Side-chain swaps in a minibinder against a PaaI family thioesterase

The target is a PaaI family thioesterase from Actinomycetota, and the sequence used here may be one domain of the protein.

Target sequence: MTFWENFLDDAVAGVGTPPPMVTALRLPRIAGWEPGRVWGDWELDKDMFHAGGSVFGGYLAALADSFTGLAMSSVLTDEEFFTTSDLRVAYFRPVTTDLHIVAEVLNRGRRQAHVEATFVDDRDKVACKATATQVILPMSEAQGGSNGEKA

Starting binder, 90 residues: SSDENVDVTVKVEIVDEDKEKGTVKVNVTVRVKAKGADDGDAEVEIITSRIPKSSYTLVKNVLDGSYKSEEEAVSVAKRYLEPLERLVQQ

Folding the sequences together gives this model.
Amino acid sequence: MTFWENFLDDAVAGVGTPPPMVTALRLPRIAGWEPGRVWGDWELDKDMFHAGGSVFGGYLAALADSFTGLAMSSVLTDEEFFTTSDLRVAYFRPVTTDLHIVAEVLNRGRRQAHVEATFVDDRDKVACKATATQVILPMSEAQGGSNGEKA
Amino acid sequence: SSDENVDVTVKVEIVDEDKEKGTVKVNVTVRVKAKGADDGDAEVEIITSRIPKSSYTLVKNVLDGSYKSEEEAVSVAKRYLEPLERLVQQ
């Protein structure tokens, strides 16, 4: 088991203390993972609604950042770390239901990866999609924080 | 399984640095305290390991905190340390 595989297994099982942002943002546990792919369910939380009565787009971006980061972790070695250089979210329809979220590594090169997250509502409609560009760094360049650790 | 009558916490600290090899020796302190008891009454287990210096902050951030049981805390600590110990070993 690699460091990152242990981290993902513990994220599924809810073992240990999650990073503070998981608690602060009420991010869900992932339901499962495999190399290059993570998935999970987000239960509708109306505290995340904006005045118009649907989930705040910035919150969906936080979910996307979390899921794409976890997907990236699934393809790292013990000697690697990552940071996200770009996150783009396309909002197709208002979110007013539970979501099923899948993040997939589309491509991983030596120095960079591209990861996509897809959010599906309870009527099987894609409500939004996100893409992340992630820079792969040697662990020796980690700057005292886990920028690549999103769970 | 969790033990509802105890608080289990983990704290990671550097206890030695080998600057030539770029490694640190860490103590992973597991404290088990009955709920409501003083910290001085805690039972303590210390897991010592040598890991790459560059991994310390990530290891501390992952391991520090509260756990459902001593067994869980010890198991988690060992699982995360093992792959990093291998990086230090030739």

The site draws on both ends of the target chain and a loop from its middle. Near the N-terminus, a helix presents aromatic F3, W4 and F7 alongside polar N6 and D10, followed by a loop containing V15, G16 and T17. The middle loop supplies acidic D78 and E79, and the C-terminal region supplies M139 and S140.

The binder meets this surface with a first helix (S54, L58, V62), a loop (S66, Y67) and a second helix (E72, R79, Y80, P83, L84, L87). Each round makes one or more swaps in the parent, the best design so far, and is compared with it. All structures here are models, and every verdict on binding is a prediction computed from them rather than a measurement.

Round 1 makes S54Y in the binder's first helix, and predicted affinity rises. Serine lies against target M139 and S140, and tyrosine keeps the same partners, while binder L87 loses contact with target D78. An aromatic ring offers methionine a much broader surface than serine does, which may account for the gain. Y54 is carried forward.

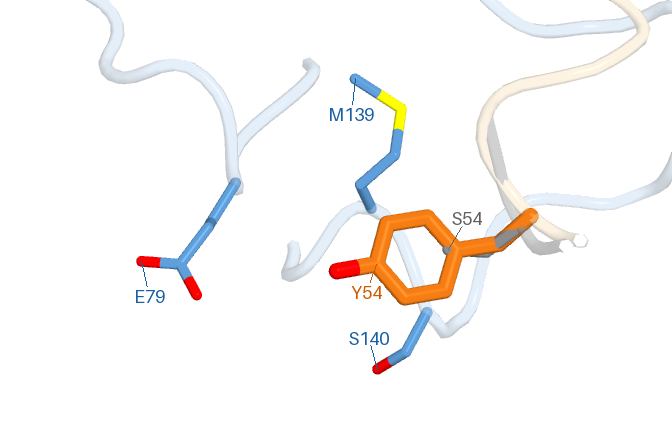
S54Y beside target E79, M139 and S140, with the old side chain in gray, the new one in orange and target residues in blue. Throughout, dashed lines are the polar contacts of just the one model drawn; a bond that most other predictions lack is treated as absent in the text.

Round 2 tries Y54K, which underperforms in silico. Lysine leaves target M139 and S140 and rests against E141, and binder R79 picks up packing on target N6. Although lysine and glutamate carry opposite charges, their contact apparently does not repay the loss of the methionine. The parent keeps Y54.

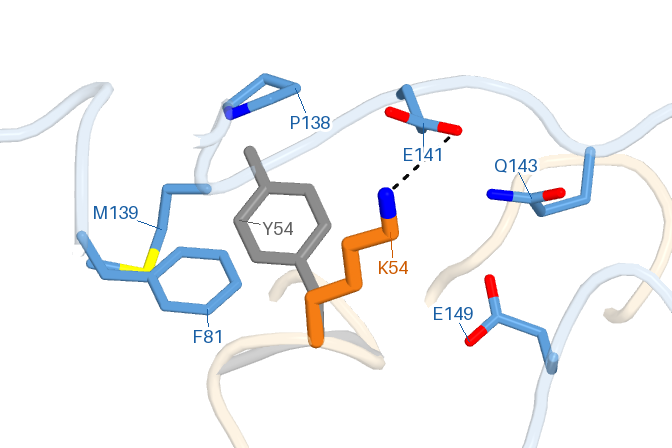
Y54K near target P138, M139 and E141, with the old binder superimposed on the new pose.

In round 3, the binder's loop takes Y67L, and predicted affinity falls sharply. Leucine still touches target G16, and binder E72 gains a hydrogen bond to that glycine's backbone. However, binder V62 loses target F7, and binder R79 loses a hydrogen bond to target N6. A flat ring can lie closely along the exposed backbone of a glycine, and the losses elsewhere suggest that tyrosine also helps seat the binder. Y67 stays.

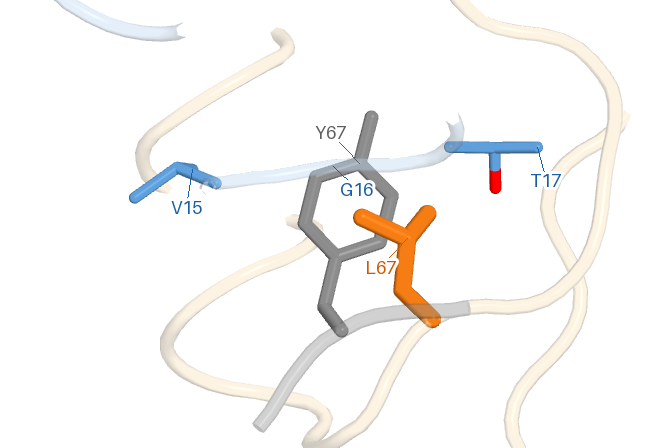
Y67L beside the target loop of V15, G16 and T17.

With Y54H in round 4, predicted affinity is lower than the parent's. Histidine sits against target M139 and S140 just as tyrosine does, so the list of partners does not explain the difference. Its smaller, more polar ring may cover the methionine less well. The swap is dropped.

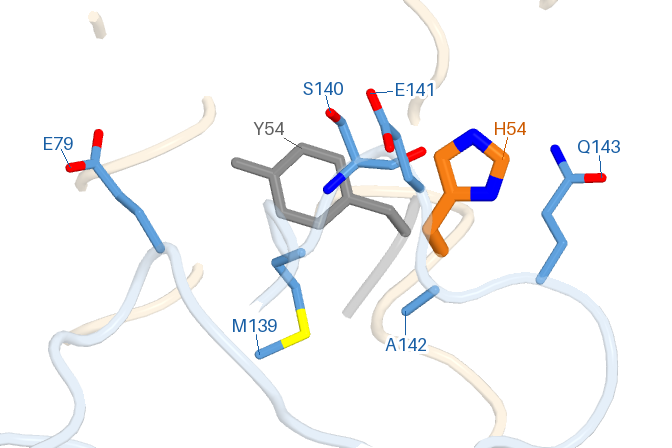
Y54H with target M139, S140 and neighboring residues.

Round 5 brings L58F to the first helix, and the variant underperforms in silico. Leucine occupies a hydrophobic patch formed by target F3, W4 and M139. Phenylalanine keeps these and also reaches target F81 and A142. Touching more residues need not mean fitting better, and a rigid ring may be awkward in a space that suits leucine. L58 remains.

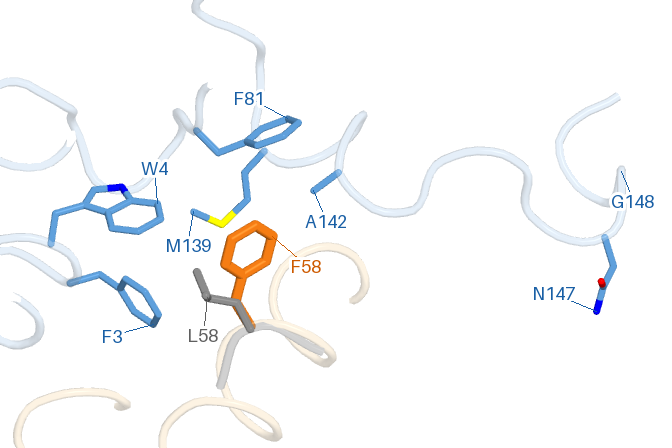
L58F among target F3, W4, F81, M139 and A142.

Round 6 makes L87A in the second helix, and predicted affinity is much lower. Leucine rests on target E79, whereas alanine holds no lasting contact, and binder L84 also comes away from target F3. Even an acidic residue has methylene groups for a leucine to lie against, and removing that support plausibly loosens this end of the helix. The parent is unchanged.

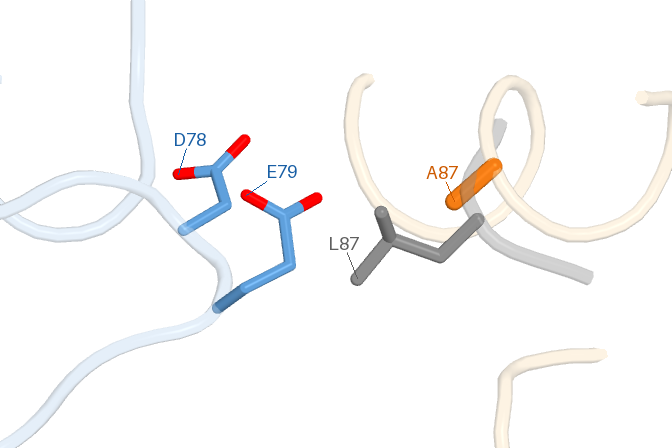
L87A opposite target D78 and E79.

Round 7 combines R79K/L84M in the second helix, and the pair outperforms the parent in silico. Lysine preserves arginine's salt bridge to target D10 and its backbone hydrogen bond with target N6, while trading a further hydrogen bond to N6 for packing. Methionine, like leucine, lies on target F3. Binder P83 gains contact with F3, and binder L87 regains target D78. The helix may settle better with a slimmer cation and a more flexible hydrophobe, but neither swap is tested alone, so the credit is shared. Both enter the parent.

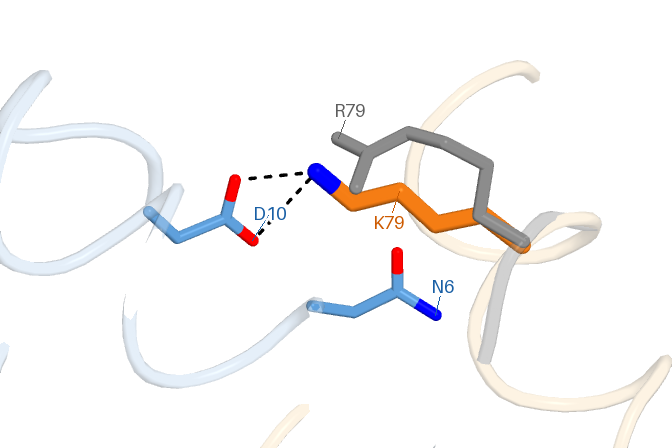
R79K, one of this round's two swaps, beside target N6 and D10.

Y54N, in round 8, leaves predicted affinity about the same. Asparagine keeps target M139, exchanges S140 for F81 and hydrogen bonds to the backbone of P138. Binder S55 and M84 now reach target M139, and binder L58 reaches F81. Against this, binder E72 loses target V15, K79 loses its backbone hydrogen bond with N6, and L87 loses D78. The gains and losses seem to cancel, showing that a ring is not the only workable choice here. With no clear advantage for asparagine, Y54 stays.

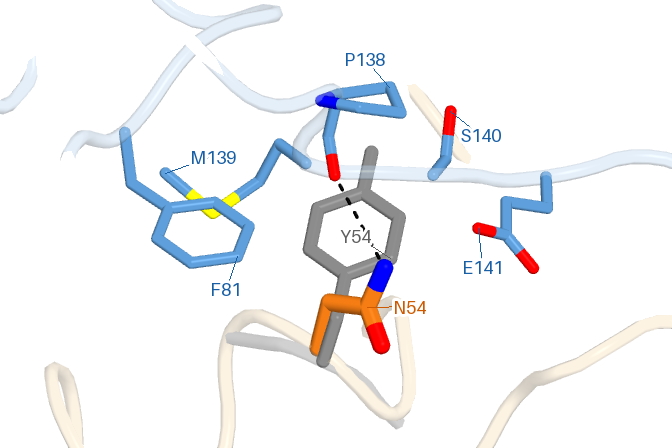
Y54N near target F81, P138, M139 and S140, with the old binder superimposed on the new pose.

Round 9 pairs Y54H/R86L, and predicted affinity falls a long way. Histidine again retains target M139 and S140. In the second helix, R86 donates a hydrogen bond to the backbone of target M1, which leucine cannot do, and L86 finds no stable partner. Y54H alone cost less in an earlier parent, so losing the arginine probably adds to the damage, though R86L is not tested separately. Neither swap is kept.

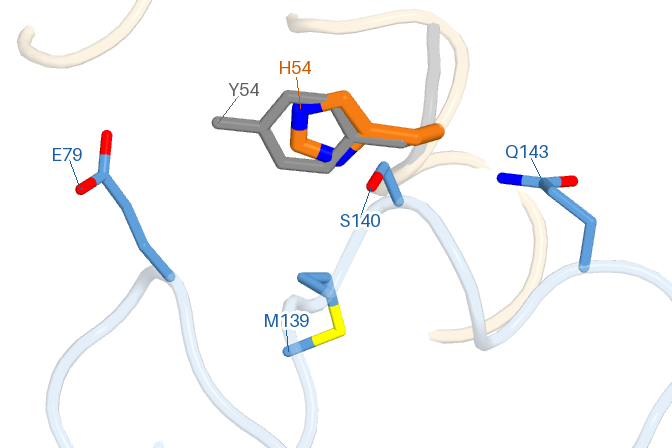
Y54H, one of this round's two swaps, beside target E79, M139, S140 and Q143.

For Y54E/N61L in round 10, both in the first helix, predicted affinity is lower. Glutamate still lies against target M139 and S140. N61 only grazes target G148, and its replacement packs against K150 in the target's tail. A negative charge may be a poor cover for methionine, particularly with target E79 nearby, but the two effects cannot be separated. Both swaps are discarded.

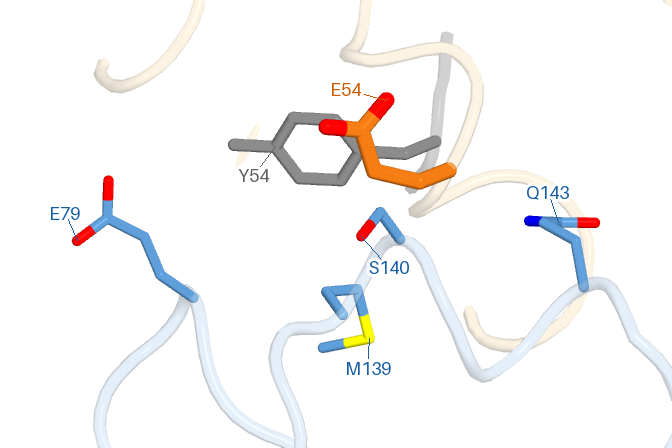
Y54E, one of this round's two swaps, near target E79, M139, S140 and Q143.

Round 11 tests L58Y, which underperforms in silico. Like phenylalanine, tyrosine adds target F81 and A142 to leucine's partners F3, W4 and M139. Binder P83 meanwhile loses target F3. Both rings give the same direction of change, strengthening the inference that this patch prefers a more compact aliphatic side chain. The parent keeps leucine.

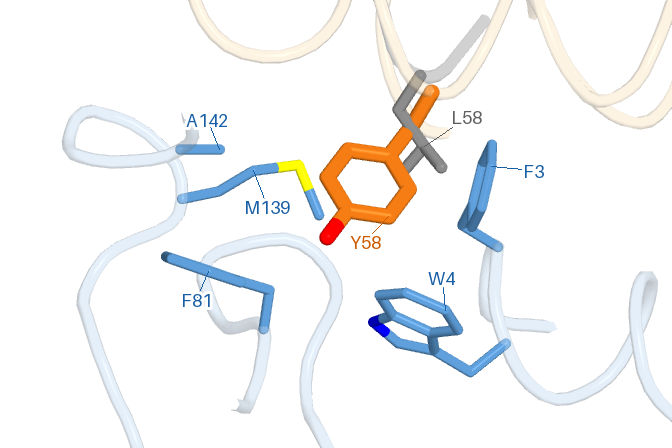
L58Y among target F3, W4, F81, M139 and A142.

Round 12 introduces K60P/P83K, and predicted affinity falls steeply. The variant cannot be placed reliably on the target, so its contacts are unknown. In the parent, K60 has no consistent target partner, while P83 lies against target F3. A new proline could disrupt the first helix by removing a backbone hydrogen bond donor, and lysine at 83 would bring a charge to a hydrophobic contact. Either or both could be responsible, and neither is retained.

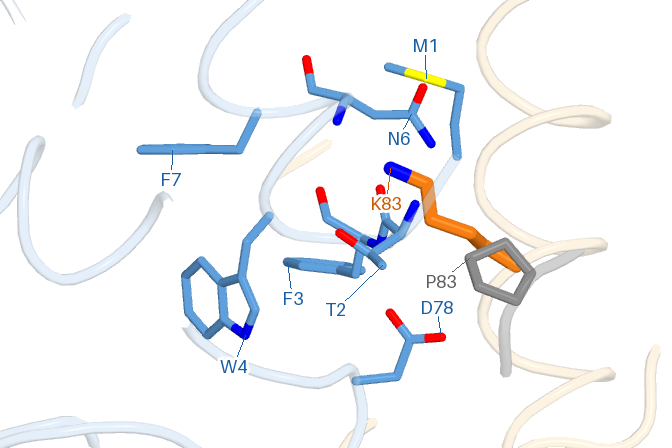
P83K near target T2, F3 and D78, with the variant superimposed on the parent's pose.

After L87V in round 13, predicted affinity is lower. Leucine packs against target D78 and E79, but the shorter valine only brushes them. Together with the larger loss for alanine, this suggests that reach matters here. Valine is also less favorable in a helix than leucine. L87 stays.

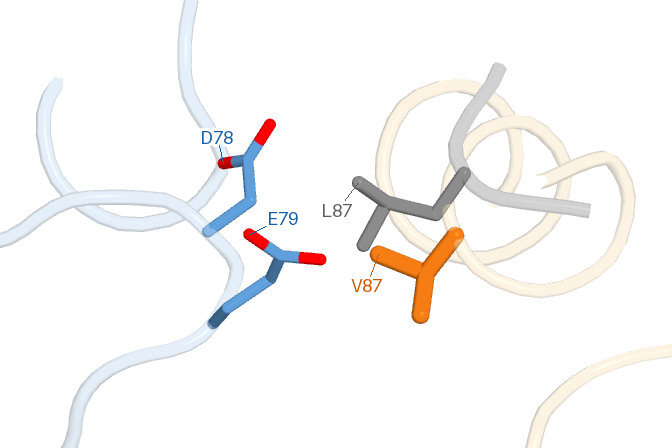
L87V beside target D78 and E79.

Round 14 makes K79S/P83R, and the variant badly underperforms in silico. Its position on the target is too uncertain for contacts to be read. Serine cannot reproduce the salt bridge from K79 to target D10, and arginine puts a bulky cation where P83 meets target F3. Both variants with a positive charge at 83 fare poorly, but each carries a second swap, so the proline's role remains unproven. The parent stands.

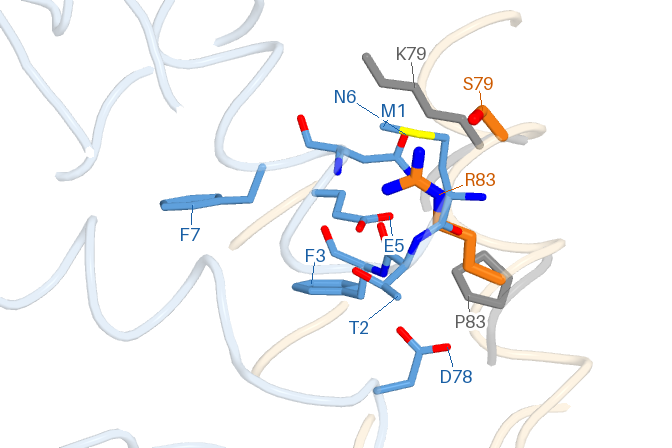
P83R from the K79S/P83R variant, superimposed on the parent's pose, near target F3, N6 and D78.

With Y80L in round 15, predicted affinity is far lower. The model offers no trustworthy arrangement for the complex. In the parent, Y80 extends from the second helix to pack against target F3, N6, F7 and D10, with hydrogen bonds to D10 and to the backbone of N6 and F7. Leucine has neither the ring nor the hydroxyl. This single swap points to Y80 as an anchor, without telling us which feature matters more. Y80 is retained.

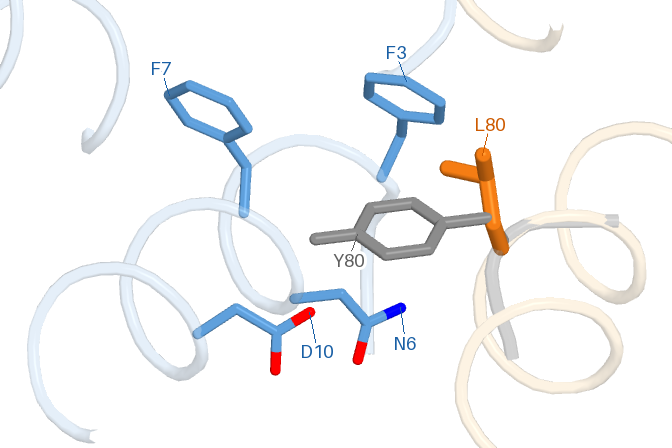
Y80L with target F3, N6, F7 and D10, the variant superimposed on the parent's pose.

Round 16 makes V76S in the second helix, and predicted affinity rises. Valine and serine both make only glancing contact with target D10 and V15, so the contacts do not account for the result. A small polar group may simply be more comfortable beside the aspartate. S76 joins the parent.

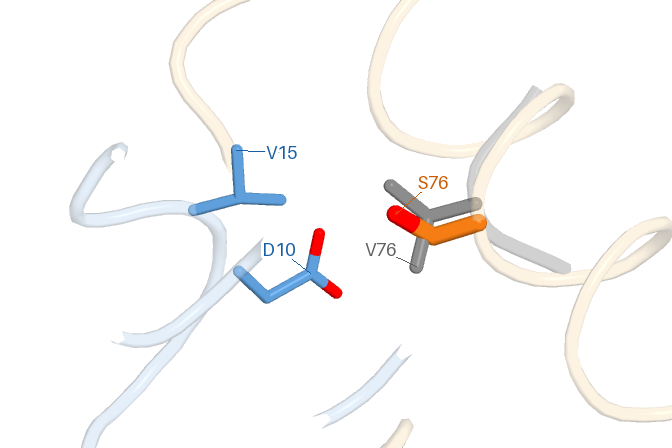
V76S near target D10 and V15.

Round 17 applies L87V to this updated parent, and the variant underperforms in silico. Valine packs on target E79 this time but misses D78, whereas leucine covers both. The agreement with round 13 supports the idea that this position needs leucine's length. The swap is not kept.

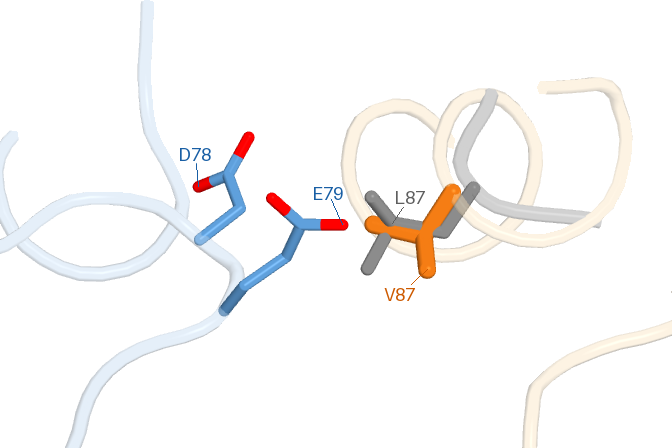
L87V in the S76 parent, opposite target D78 and E79.

In round 18, the first helix takes V62L, and predicted affinity falls sharply. No dependable pose emerges for the variant. In the parent, valine sits against target F3 and F7. Leucine is also hydrophobic, but it is longer and branches farther out, so crowding against these rings is a plausible cause. V62 stays.

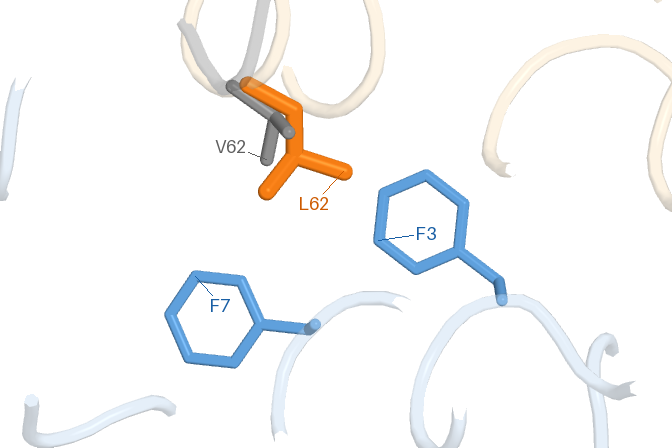
V62L beside target F3 and F7, with the variant superimposed on the parent's pose.

The best design overall is the one from round 16, carrying S54Y/V76S/R79K/L84M. Its predicted affinity is far higher than that of the starting binder, and its interface is modeled with confidence.

Final binder: SSDENVDVTVKVEIVDEDKEKGTVKVNVTVRVKAKGADDGDAEVEIITSRIPKYSYTLVKNVLDGSYKSEEEAVSSAKKYLEPMERLVQQ

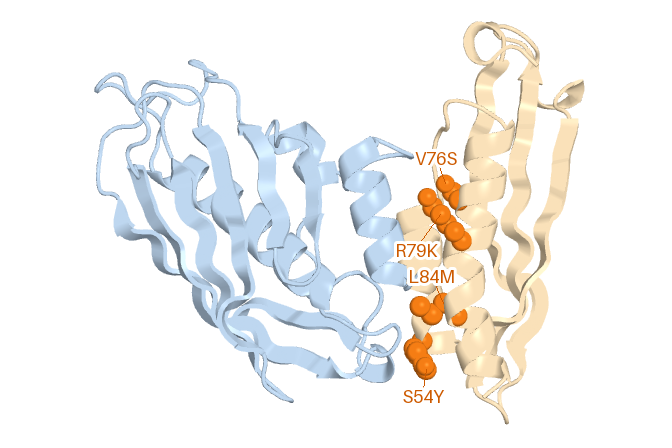
The final complex, with the target in pale blue, the binder in pale orange and side chains that differ from the start as orange spheres.

The predictions favor a binder that fits closely around the target's aromatic N-terminal helix. Binder Y80 appears central, combining packing on target F3 and F7 with hydrogen bonds to D10 and the nearby backbone. Around it, the preferred hydrophobes are modest in size: L58 against target F3, W4 and M139, V62 against F3 and F7, and P83 and M84 against F3. Target D10 is met by a positive charge at binder position 79, with small, polar S76 nearby. K79 and M84 are supported only as a pair.

Toward the edges, the models favor binder Y67 over target G16, and the full length of L87 against target D78 and E79. Binder R86 also seems worth keeping, and forms a salt bridge with target D78 in the final model. Target M139 is served by tyrosine at binder position 54, or about equally by asparagine with a different set of contacts.

The predictions argue against rings at binder position 58, leucine at 62, 67 or 80, shorter side chains at 87, and serine, lysine or histidine at 54. Glutamate at 54, proline at 60, leucine at 61 or 86, serine at 79 and a positive charge at 83 also call for caution, though each appears only alongside another swap.